Interviewer: The target is transcription-repair coupling factor from Chitinophagaceae, perhaps one domain of it, and the binder is an antibody Fv. Here are the sequences.

Target: MELKNSFVHHVYFWLKNPESKEDLQKLVEGLQVLSVVKEIKAFHIGKPAPTNREVIDSSYAVSWLNVFETEEDERIYQSHPLHLKFIADYSMLWQKVIVYDSLQF

Starting design: VH: QVQLQQSGAEVKKPGESLKISCKGSGYDFTTANIGWVRQMPGKGLEWMGIISPKRGYSRYSPSFQGQVTISADKSISTAYMQWSSLKASDTAMYYCARFEIIVKKKDGEYTAKVETIWGQGTMVTVSS VL: DIQMTQSPSTLSASVGDRVTITCRASQSIRIALAWYQQKPGKAPKLLIYQASKLQSGVPSRFSGSESGTEFTLTISSLQPDDFATYYCQQYRLLPYTFGQGTKLEIK

Co-folded model of the target and the binder:
Amino acid sequence: MELKNSFVHHVYFWLKNPESKEDLQKLVEGLQVLSVVKEIKAFHIGKPAPTNREVIDSSYAVSWLNVFETEEDERIYQSHPLHLKFIADYSMLWQKVIVYDSLQF
Amino acid sequence: QVQLQQSGAEVKKPGESLKISCKGSGYDFTTANIGWVRQMPGKGLEWMGIISPKRGYSRYSPSFQGQVTISADKSISTAYMQWSSLKASDTAMYYCARFEIIVKKKDGEYTAKVETIWGQGTMVTVSS
Amino acid sequence: DIQMTQSPSTLSASVGDRVTITCRASQSIRIALAWYQQKPGKAPKLLIYQASKLQSGVPSRFSGSESGTEFTLTISSLQPDDFATYYCQQYRLLPYTFGQGTKLEIK
């Protein structure tokens, strides 16, 4: 099934302490709370899959995939009270994030 | 009563080190982040950075990254800011603040209330 | 980073006047905007959060509004206690940047 008329917002997180199972669990819990934002059409919270090829980057801790109906819905998400709380409470857990935002061709 | 009590005023010379403190009382210190704000004489407020006292993790504004160190000791409910080598341009008032975003849902609508408790400020004077 | 541009830098007004102070965000922050009052030698005091919601204990002559990336603090009838410096602060993303401030002076 093809995602039509959609905005895909995909975030990869690297933790400040990659060996901390507690920090990993906290980040996942924060994303689970964040996932209830109604503008999110679909989401996935993932870990690196056990795949090995030269082109695979498995160095991240958490993958946060979001599908929005429109670019405006993603902007509403970015400023949503739950998102504000998420940034305030969890952003100190990660060292960096990489964001891939994409539109349908 | 929730309070942040900051250490007293400091008069220093360029090149000296300094560590100032911000002690929280009346709440569980590990439940809220502590932010630091600089105000140079006659100037506006500048957000410097924030720390989670529970984990000791911090995040800085880019203009302050590498200029100061923010830390916390949760066992004594205290956050710190420190300089290894002060400059005259570090002369300013330094505030700590408990900054908290409280999310509530009412009638299907979310709100993001901001609650702030400020310390009284620490004046740091750096002069020859 | 989100830059906050506040104007005017200084505002002269009389008791009883209606005054407005504006902040513009460099990108969308929707409602994640707070207003503070600061008097000389004192820590800032929160007046308004979420662009338009009045903090408990703040007089109703203070109000806030937003349109796009532009935010306005209004004092409907100035009182002597209102002569102070006012700051906006965005809290959408770290770093939680402030506007440059507006000093409100007696005319």

How does the starting design sit?

Designer: It sits mainly against the target's helices, from Gln78 to Leu93, with a second contact area around Lys16, Asp23 and Lys26. Everything here, structures and outcomes alike, is computed: these are predicted changes in binding, and nobody has measured them. Residues are numbered sequentially along each chain.

In the model, VH Tyr57 packs against target Lys16, Asp23, Met92 and Leu93 and hydrogen-bonds to Asp23. VH Arg55 forms salt bridges with Glu22 and Asp23 but also lies near the like-charged Lys26. VH Ile101, Val103 and Tyr110 cover the stretch from His80 to Ala88. On VL, Arg30 pairs with Glu72, while Ala32, Tyr91 and Arg92 touch Leu84.

Interviewer: Take VH p.Tyr110Lys together with VL p.Leu94Ile. Real talk, is that pair bad news for binding?

Designer: Yes, predicted binding suffers badly, so the starting design remains the running best. VH Tyr110 lies on target His80, Pro81 and Leu82; VL Leu94 only grazes Ile87 and Ser91. The model can't place the new side chains reliably. Trading an aromatic ring for a charge beside Pro81 and Leu82 may hurt, but the two mutations aren't separated.

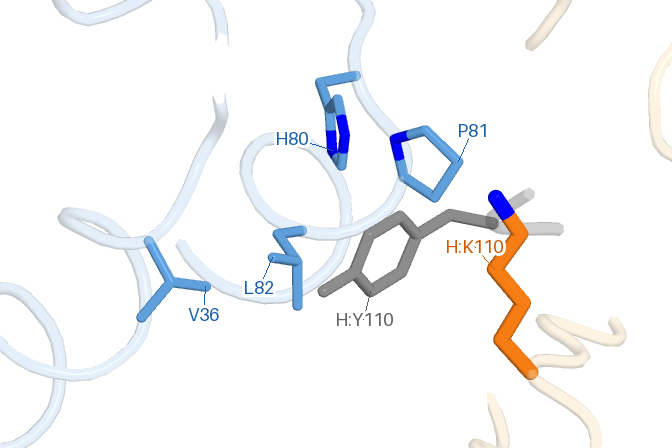
VH p.Tyr110Lys laid onto the earlier design's pose, with the old side chain gray, the new one orange, and target Val36, His80, Pro81 and Leu82 blue. In every panel, a dashed line is a polar contact in that particular model; the text goes by what most predictions agree on, which may be fewer bonds.

Interviewer: Does combining VH p.Tyr57Lys and VH p.Ser58Thr reduce the binder's affinity for the target?

Designer: Yes, the prediction is a large reduction, and the running best stays put. Tyr57 has its packing and its hydrogen bond to Asp23, and the backbone of Ser58 hydrogen-bonds to Lys16. With neither replacement placed confidently, the contacts don't explain the drop or show which mutation matters.

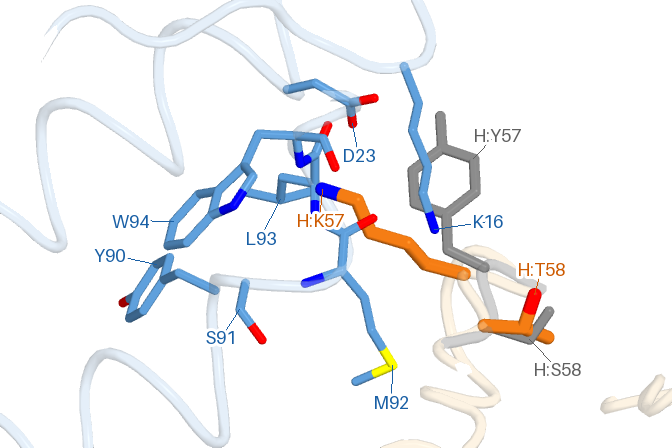
VH p.Tyr57Lys and p.Ser58Thr laid onto the earlier design's pose, near target Lys16, Asp23, Tyr90, Ser91, Met92, Leu93 and Trp94.

Interviewer: Would VH p.Tyr57Arg with VL p.Arg30Tyr be a step backward for this binder?

Designer: No, a step forward: predicted binding improves, and this design becomes the running best. VH Arg57 gives up the tyrosine's broad packing for a salt bridge with target Asp23, a natural match of opposite charges. VL Tyr30 loses the arginine's salt bridge with Glu72 and packs on Gln78 instead. The gain belongs to the pair, since neither mutation is tested alone.

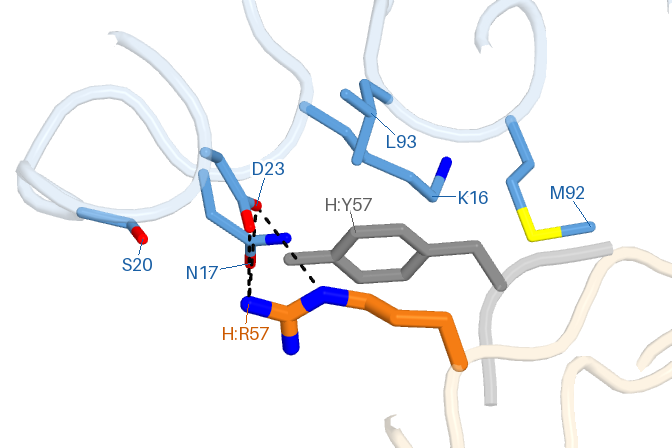
VH p.Tyr57Arg near target Lys16, Asn17, Ser20, Asp23, Met92 and Leu93.

Interviewer: Comment on whether VH p.Arg55Leu, VH p.Ser58Thr and VL p.Leu93Ile, taken together, favour or disfavour binding to the target.

Designer: They favour it, by prediction, and all three carry forward into the new running best. VH Arg55 pairs with target Glu22 but sits near Lys26, another positive charge. Leu55 drops that salt bridge and packs on Lys26, Met92 and Leu93. Relief from the like charge, plus the greasy contact, plausibly helps. VH 58 and VL 93 make no steady target contact before or after, though their share remains untested.

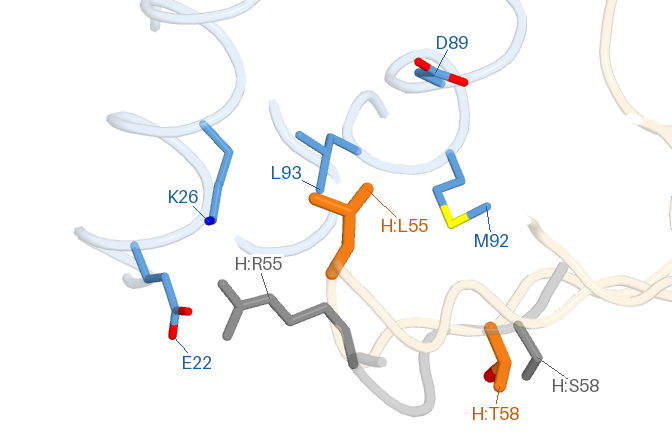
VH p.Arg55Leu and p.Ser58Thr near target Glu22, Lys26, Asp89, Met92 and Leu93.

Interviewer: Real talk, are VH p.Glu100Trp and VL p.Leu94Asn bad news for binding?

Designer: Yes, predicted binding falls sharply, and the running best holds. VH Glu100 loses its salt bridge with target Lys85, and Trp100 packs on Pro81. VL Asn94 loses leucine's contact with Met92. The whole pose also shifts, perhaps because the tryptophan is so bulky, but the contacts can't assign blame within the pair.

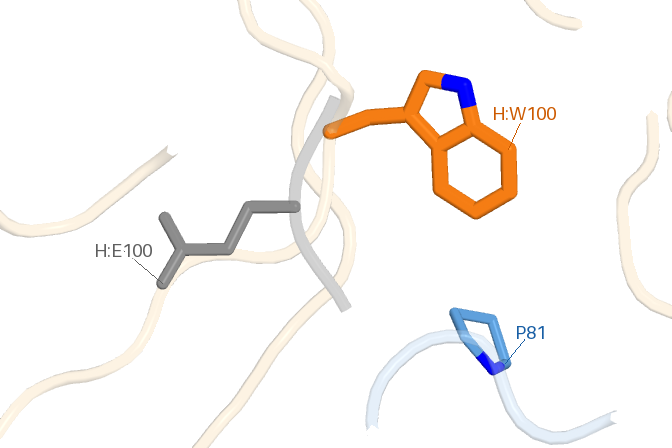
VH p.Glu100Trp near target Pro81, with the old binder laid onto the new pose.

Interviewer: Does the trio VH p.Arg57Asn, VH p.Ile101Trp and VL p.Gln50Tyr reduce the binder's affinity for the target?

Designer: Yes, by a large margin in the prediction, so nothing carries forward. VH Asn57 keeps a hydrogen bond to target Asp23 but, being uncharged, cannot keep the salt bridge. VH Trp101 still touches Lys85 and Ala88 but loses Leu84, which VL Tyr50 contacts just as Gln50 does. Those modest changes don't fully account for so steep a drop.

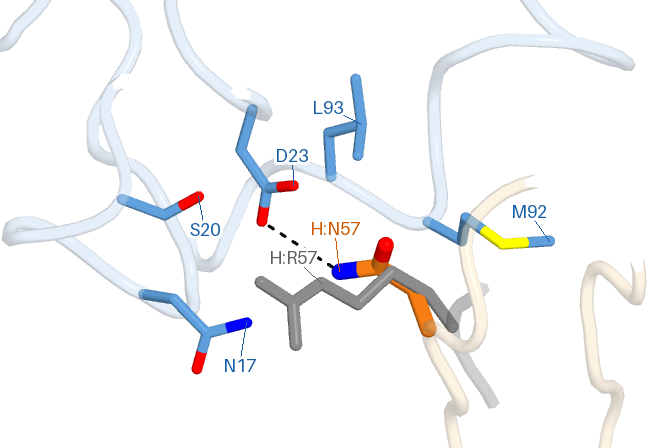
VH p.Arg57Asn near target Asn17, Ser20, Asp23, Met92 and Leu93.

Interviewer: Would VL p.Ala32Gln be a step backward for this binder?

Designer: No, a step forward: predicted binding improves, and Gln32 joins the running best. In the design it replaces, Ala32 has no steady target contact. Gln32 packs on target Leu84, probably because its longer side chain can reach. That comes despite losing a hydrogen bond from VL Arg92 to the backbone of Gln78. As a single mutation, this one earns its own credit.

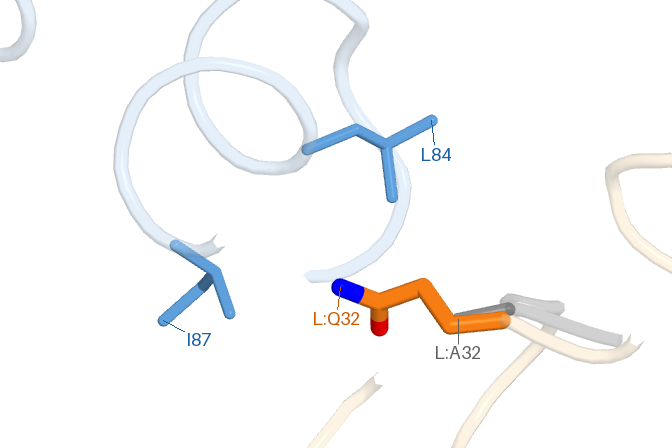
VL p.Ala32Gln near target Leu84 and Ile87.

Interviewer: Comment on whether VH p.Arg57Lys with VH p.Val103Ala favours or disfavours binding to the target.

Designer: The pair disfavours it, by prediction, and the running best is unchanged. VH Lys57 keeps the salt bridge with target Asp23 and gains packing on Met92 and Leu93, but loses Asn17 and the hydrogen bond to Ser20. Ala103 still touches Pro81 and Lys85, with a smaller side chain. Positive charge at 57 may not be enough by itself, though either mutation could be the costly one.

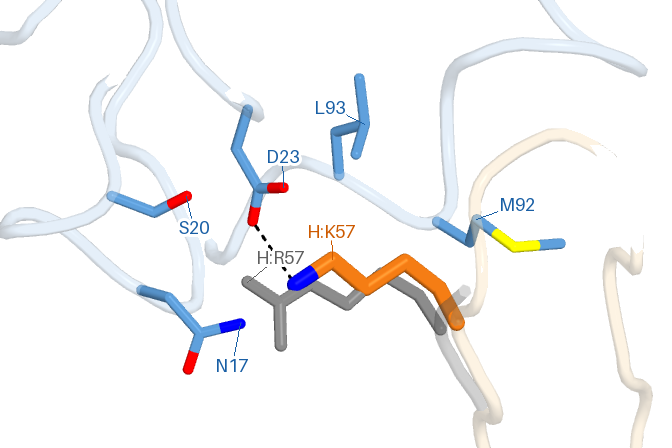
VH p.Arg57Lys near target Asn17, Ser20, Asp23, Met92 and Leu93.

Interviewer: Real talk, is VL p.Arg92Thr bad news for binding?

Designer: Yes, predicted binding suffers, and Arg92 stays in the running best. It hydrogen-bonds to target Gln78; the shorter Thr92 only brushes Ile87, presumably unable to reach. Two neighbouring contacts also go: VH Asn33 with the backbone of Ala88, and VL Ile31 with Leu84.

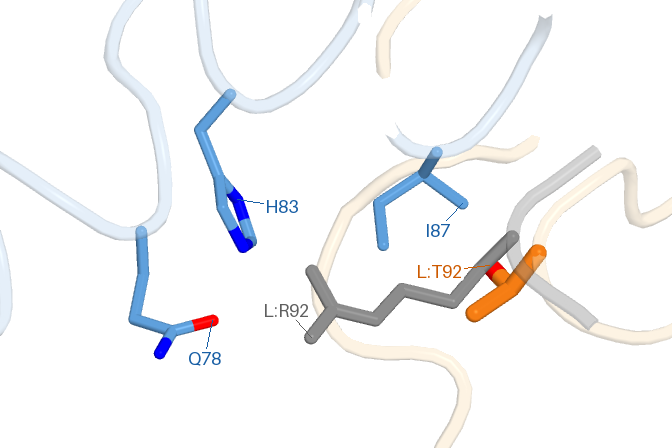
VL p.Arg92Thr near target Gln78, His83 and Ile87.

Interviewer: Does VL p.Ile31Asp reduce the binder's affinity for the target?

Designer: Yes, the prediction says it does, so Ile31 stays. Isoleucine packs on target Ser79 and Leu84, while Asp31 makes only faint contact with Ser79. A charged side chain is a poor partner for a greasy leucine, which likely explains the loss.

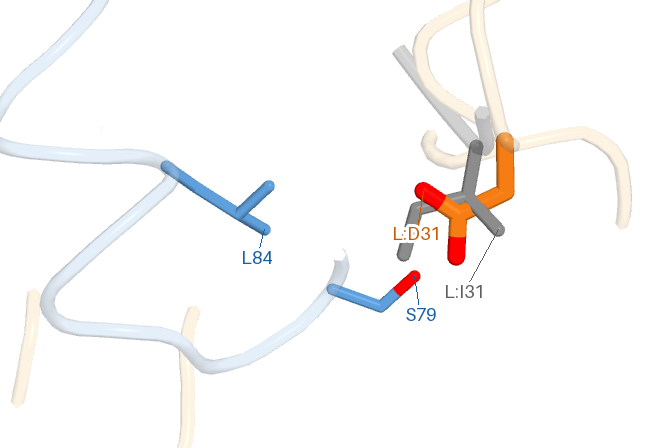
VL p.Ile31Asp near target Ser79 and Leu84.

Interviewer: Would VH p.Glu100Leu be a step backward for this binder?

Designer: No, more like standing still: predicted binding is about the same, and the running best keeps Glu100. In this pose both glutamate and leucine make only marginal contact with target Lys85, so there is little to lose or gain.

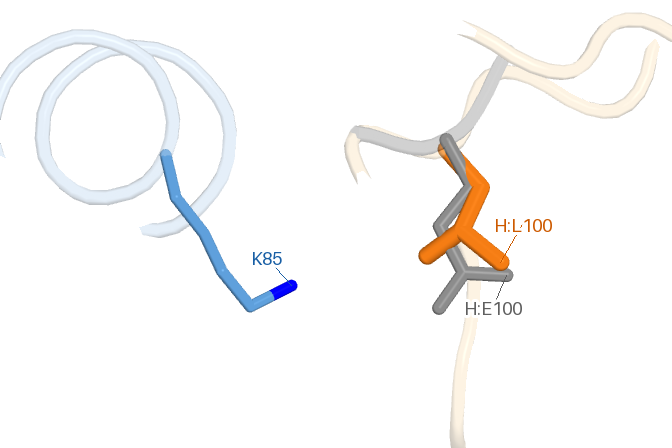
VH p.Glu100Leu near target Lys85.

Interviewer: Comment on whether VH p.Ile50Phe, VH p.Lys54Val and VH p.Tyr110Val together favour or disfavour binding to the target.

Designer: They strongly disfavour it, by prediction, and none is kept. Phe50 loses isoleucine's packing on target Met92. Val54 keeps a slight touch on Lys26 but not on Tyr90. Val110 swaps His80, Pro81 and Leu82 for Val36 alone. Losing the broad tyrosine ring may matter, but three mutations arrive at once and none is isolated.

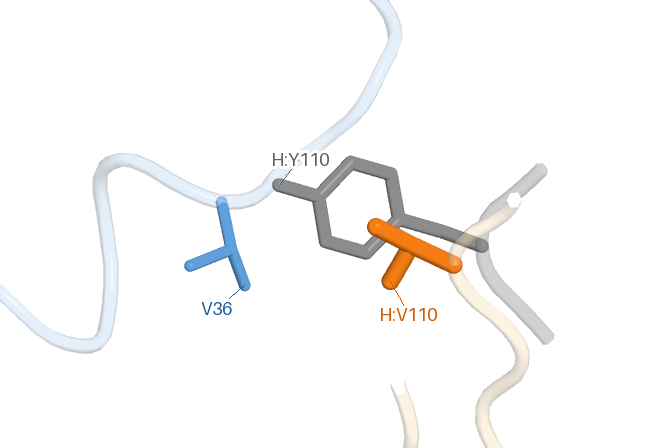
VH p.Tyr110Val near target Val36, with the old binder laid onto the new pose.

Interviewer: Real talk, is VL p.Tyr30Trp bad news for binding?

Designer: No, it's neutral news: predicted binding barely moves, and Tyr30 stays. Trp30 keeps target Gln78 and adds Arg75 and a hydrogen bond to Ser79. Elsewhere, VH Asn33 loses its hydrogen bond to Ala88, and VH Glu100 comes near the like-charged Asp89. Gains and losses may simply cancel.

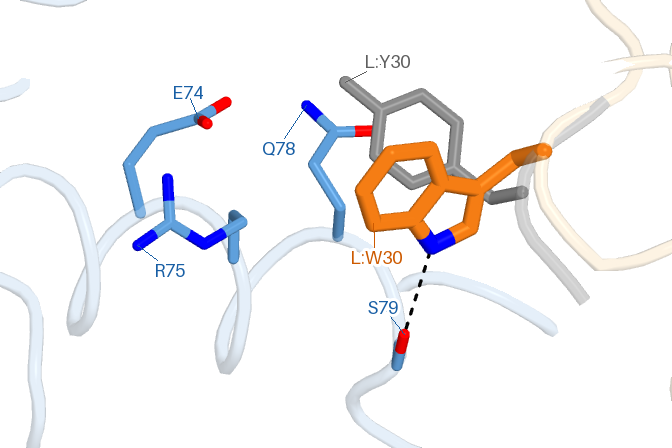
VL p.Tyr30Trp near target Glu74, Arg75, Gln78 and Ser79.

Interviewer: Does VH p.Asn33Ser reduce the binder's affinity for the target?

Designer: No, the prediction leaves it about as it is, and the running best keeps Asn33. The asparagine side chain hydrogen-bonds to the backbone of target Ala88; Ser33 loses that and only skims Met92. That hydrogen bond therefore seems to contribute little.

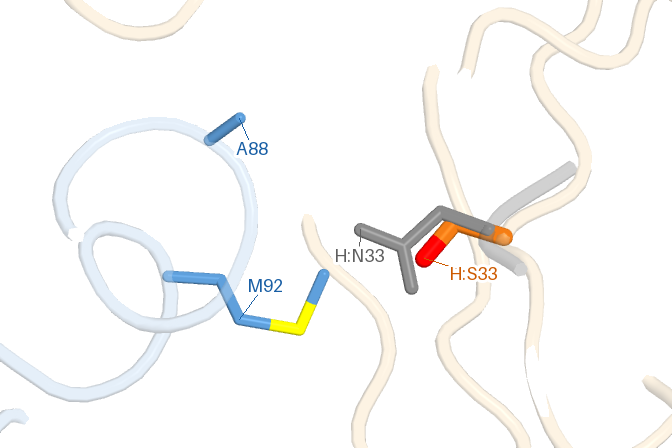
VH p.Asn33Ser near target Ala88 and Met92.

Interviewer: Would VH p.Leu55Phe be a step backward for this binder?

Designer: No, again more like standing still in the prediction, and Leu55 remains. Phe55 keeps target Lys26, Met92 and Leu93 and adds Tyr90, but VH Ile50 loses Met92 and Asn33 loses its bond to Ala88. Both side chains are hydrophobic, which may be what this spot needs.

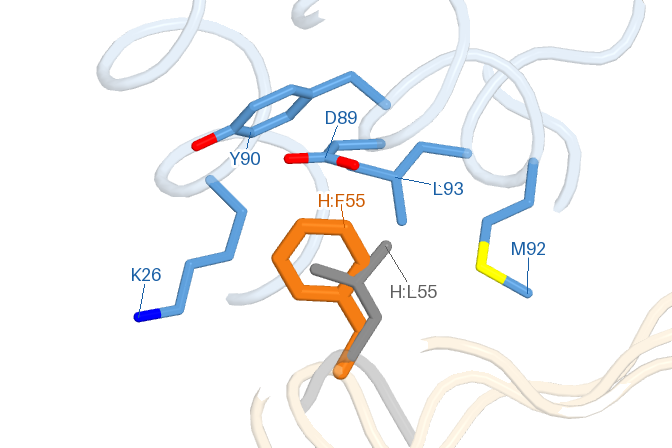
VH p.Leu55Phe near target Lys26, Asp89, Tyr90, Met92 and Leu93.

Interviewer: Comment on whether VH p.Tyr110Trp favours or disfavours binding to the target.

Designer: It does neither, by prediction, so Tyr110 stays. Trp110 packs on the same target residues, His80, Pro81 and Leu82. One large aromatic ring seems to substitute well for another.

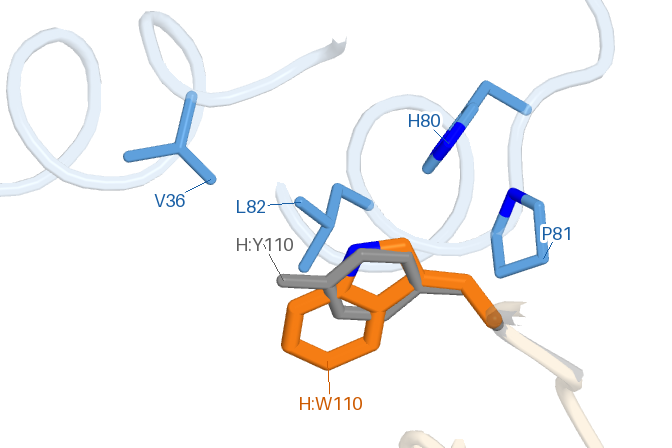
VH p.Tyr110Trp near target Val36, His80, Pro81 and Leu82.

Interviewer: Which design stands as the overall best?

Designer: The one carrying VH p.Arg55Leu, p.Tyr57Arg and p.Ser58Thr with VL p.Arg30Tyr, p.Ala32Gln and p.Leu93Ile. Its predicted binding is far better than the starting design's.

Final design: VH: QVQLQQSGAEVKKPGESLKISCKGSGYDFTTANIGWVRQMPGKGLEWMGIISPKLGRTRYSPSFQGQVTISADKSISTAYMQWSSLKASDTAMYYCARFEIIVKKKDGEYTAKVETIWGQGTMVTVSS VL: DIQMTQSPSTLSASVGDRVTITCRASQSIYIQLAWYQQKPGKAPKLLIYQASKLQSGVPSRFSGSESGTEFTLTISSLQPDDFATYYCQQYRILPYTFGQGTKLEIK

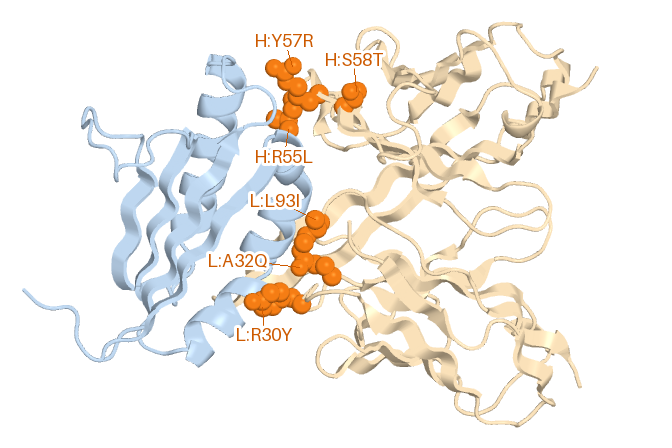
The whole final complex, with the target pale blue, the binder pale orange, and side chains that differ from the start shown as orange spheres.

Interviewer: So what does this target want from a binder?

Designer: The predictions favor matching each side chain to its patch. Near target Lys26, Met92 and Leu93, VH 55 suits a hydrophobic residue, leucine or phenylalanine, rather than another positive charge. Facing Asp23, VH 57 does best as arginine; lysine and asparagine appear only in losing combinations, so their individual costs are unclear.

Over His80, Pro81 and Leu82, VH 110 suits a large aromatic, tyrosine or tryptophan. Lysine and valine there look risky, though neither is tested alone. Around Leu84, VL 31 should stay hydrophobic and avoid aspartate, while VL 32 gains from glutamine's reach. VL 92 should keep arginine for Gln78, and VL 30 accepts tyrosine or tryptophan.

VH 33 tolerates serine, and VH 100 tolerates leucine, but tryptophan at 100 is suspect. VH Ile101 and Val103 make steady contacts and are best left alone, since changes there come only within losing combinations.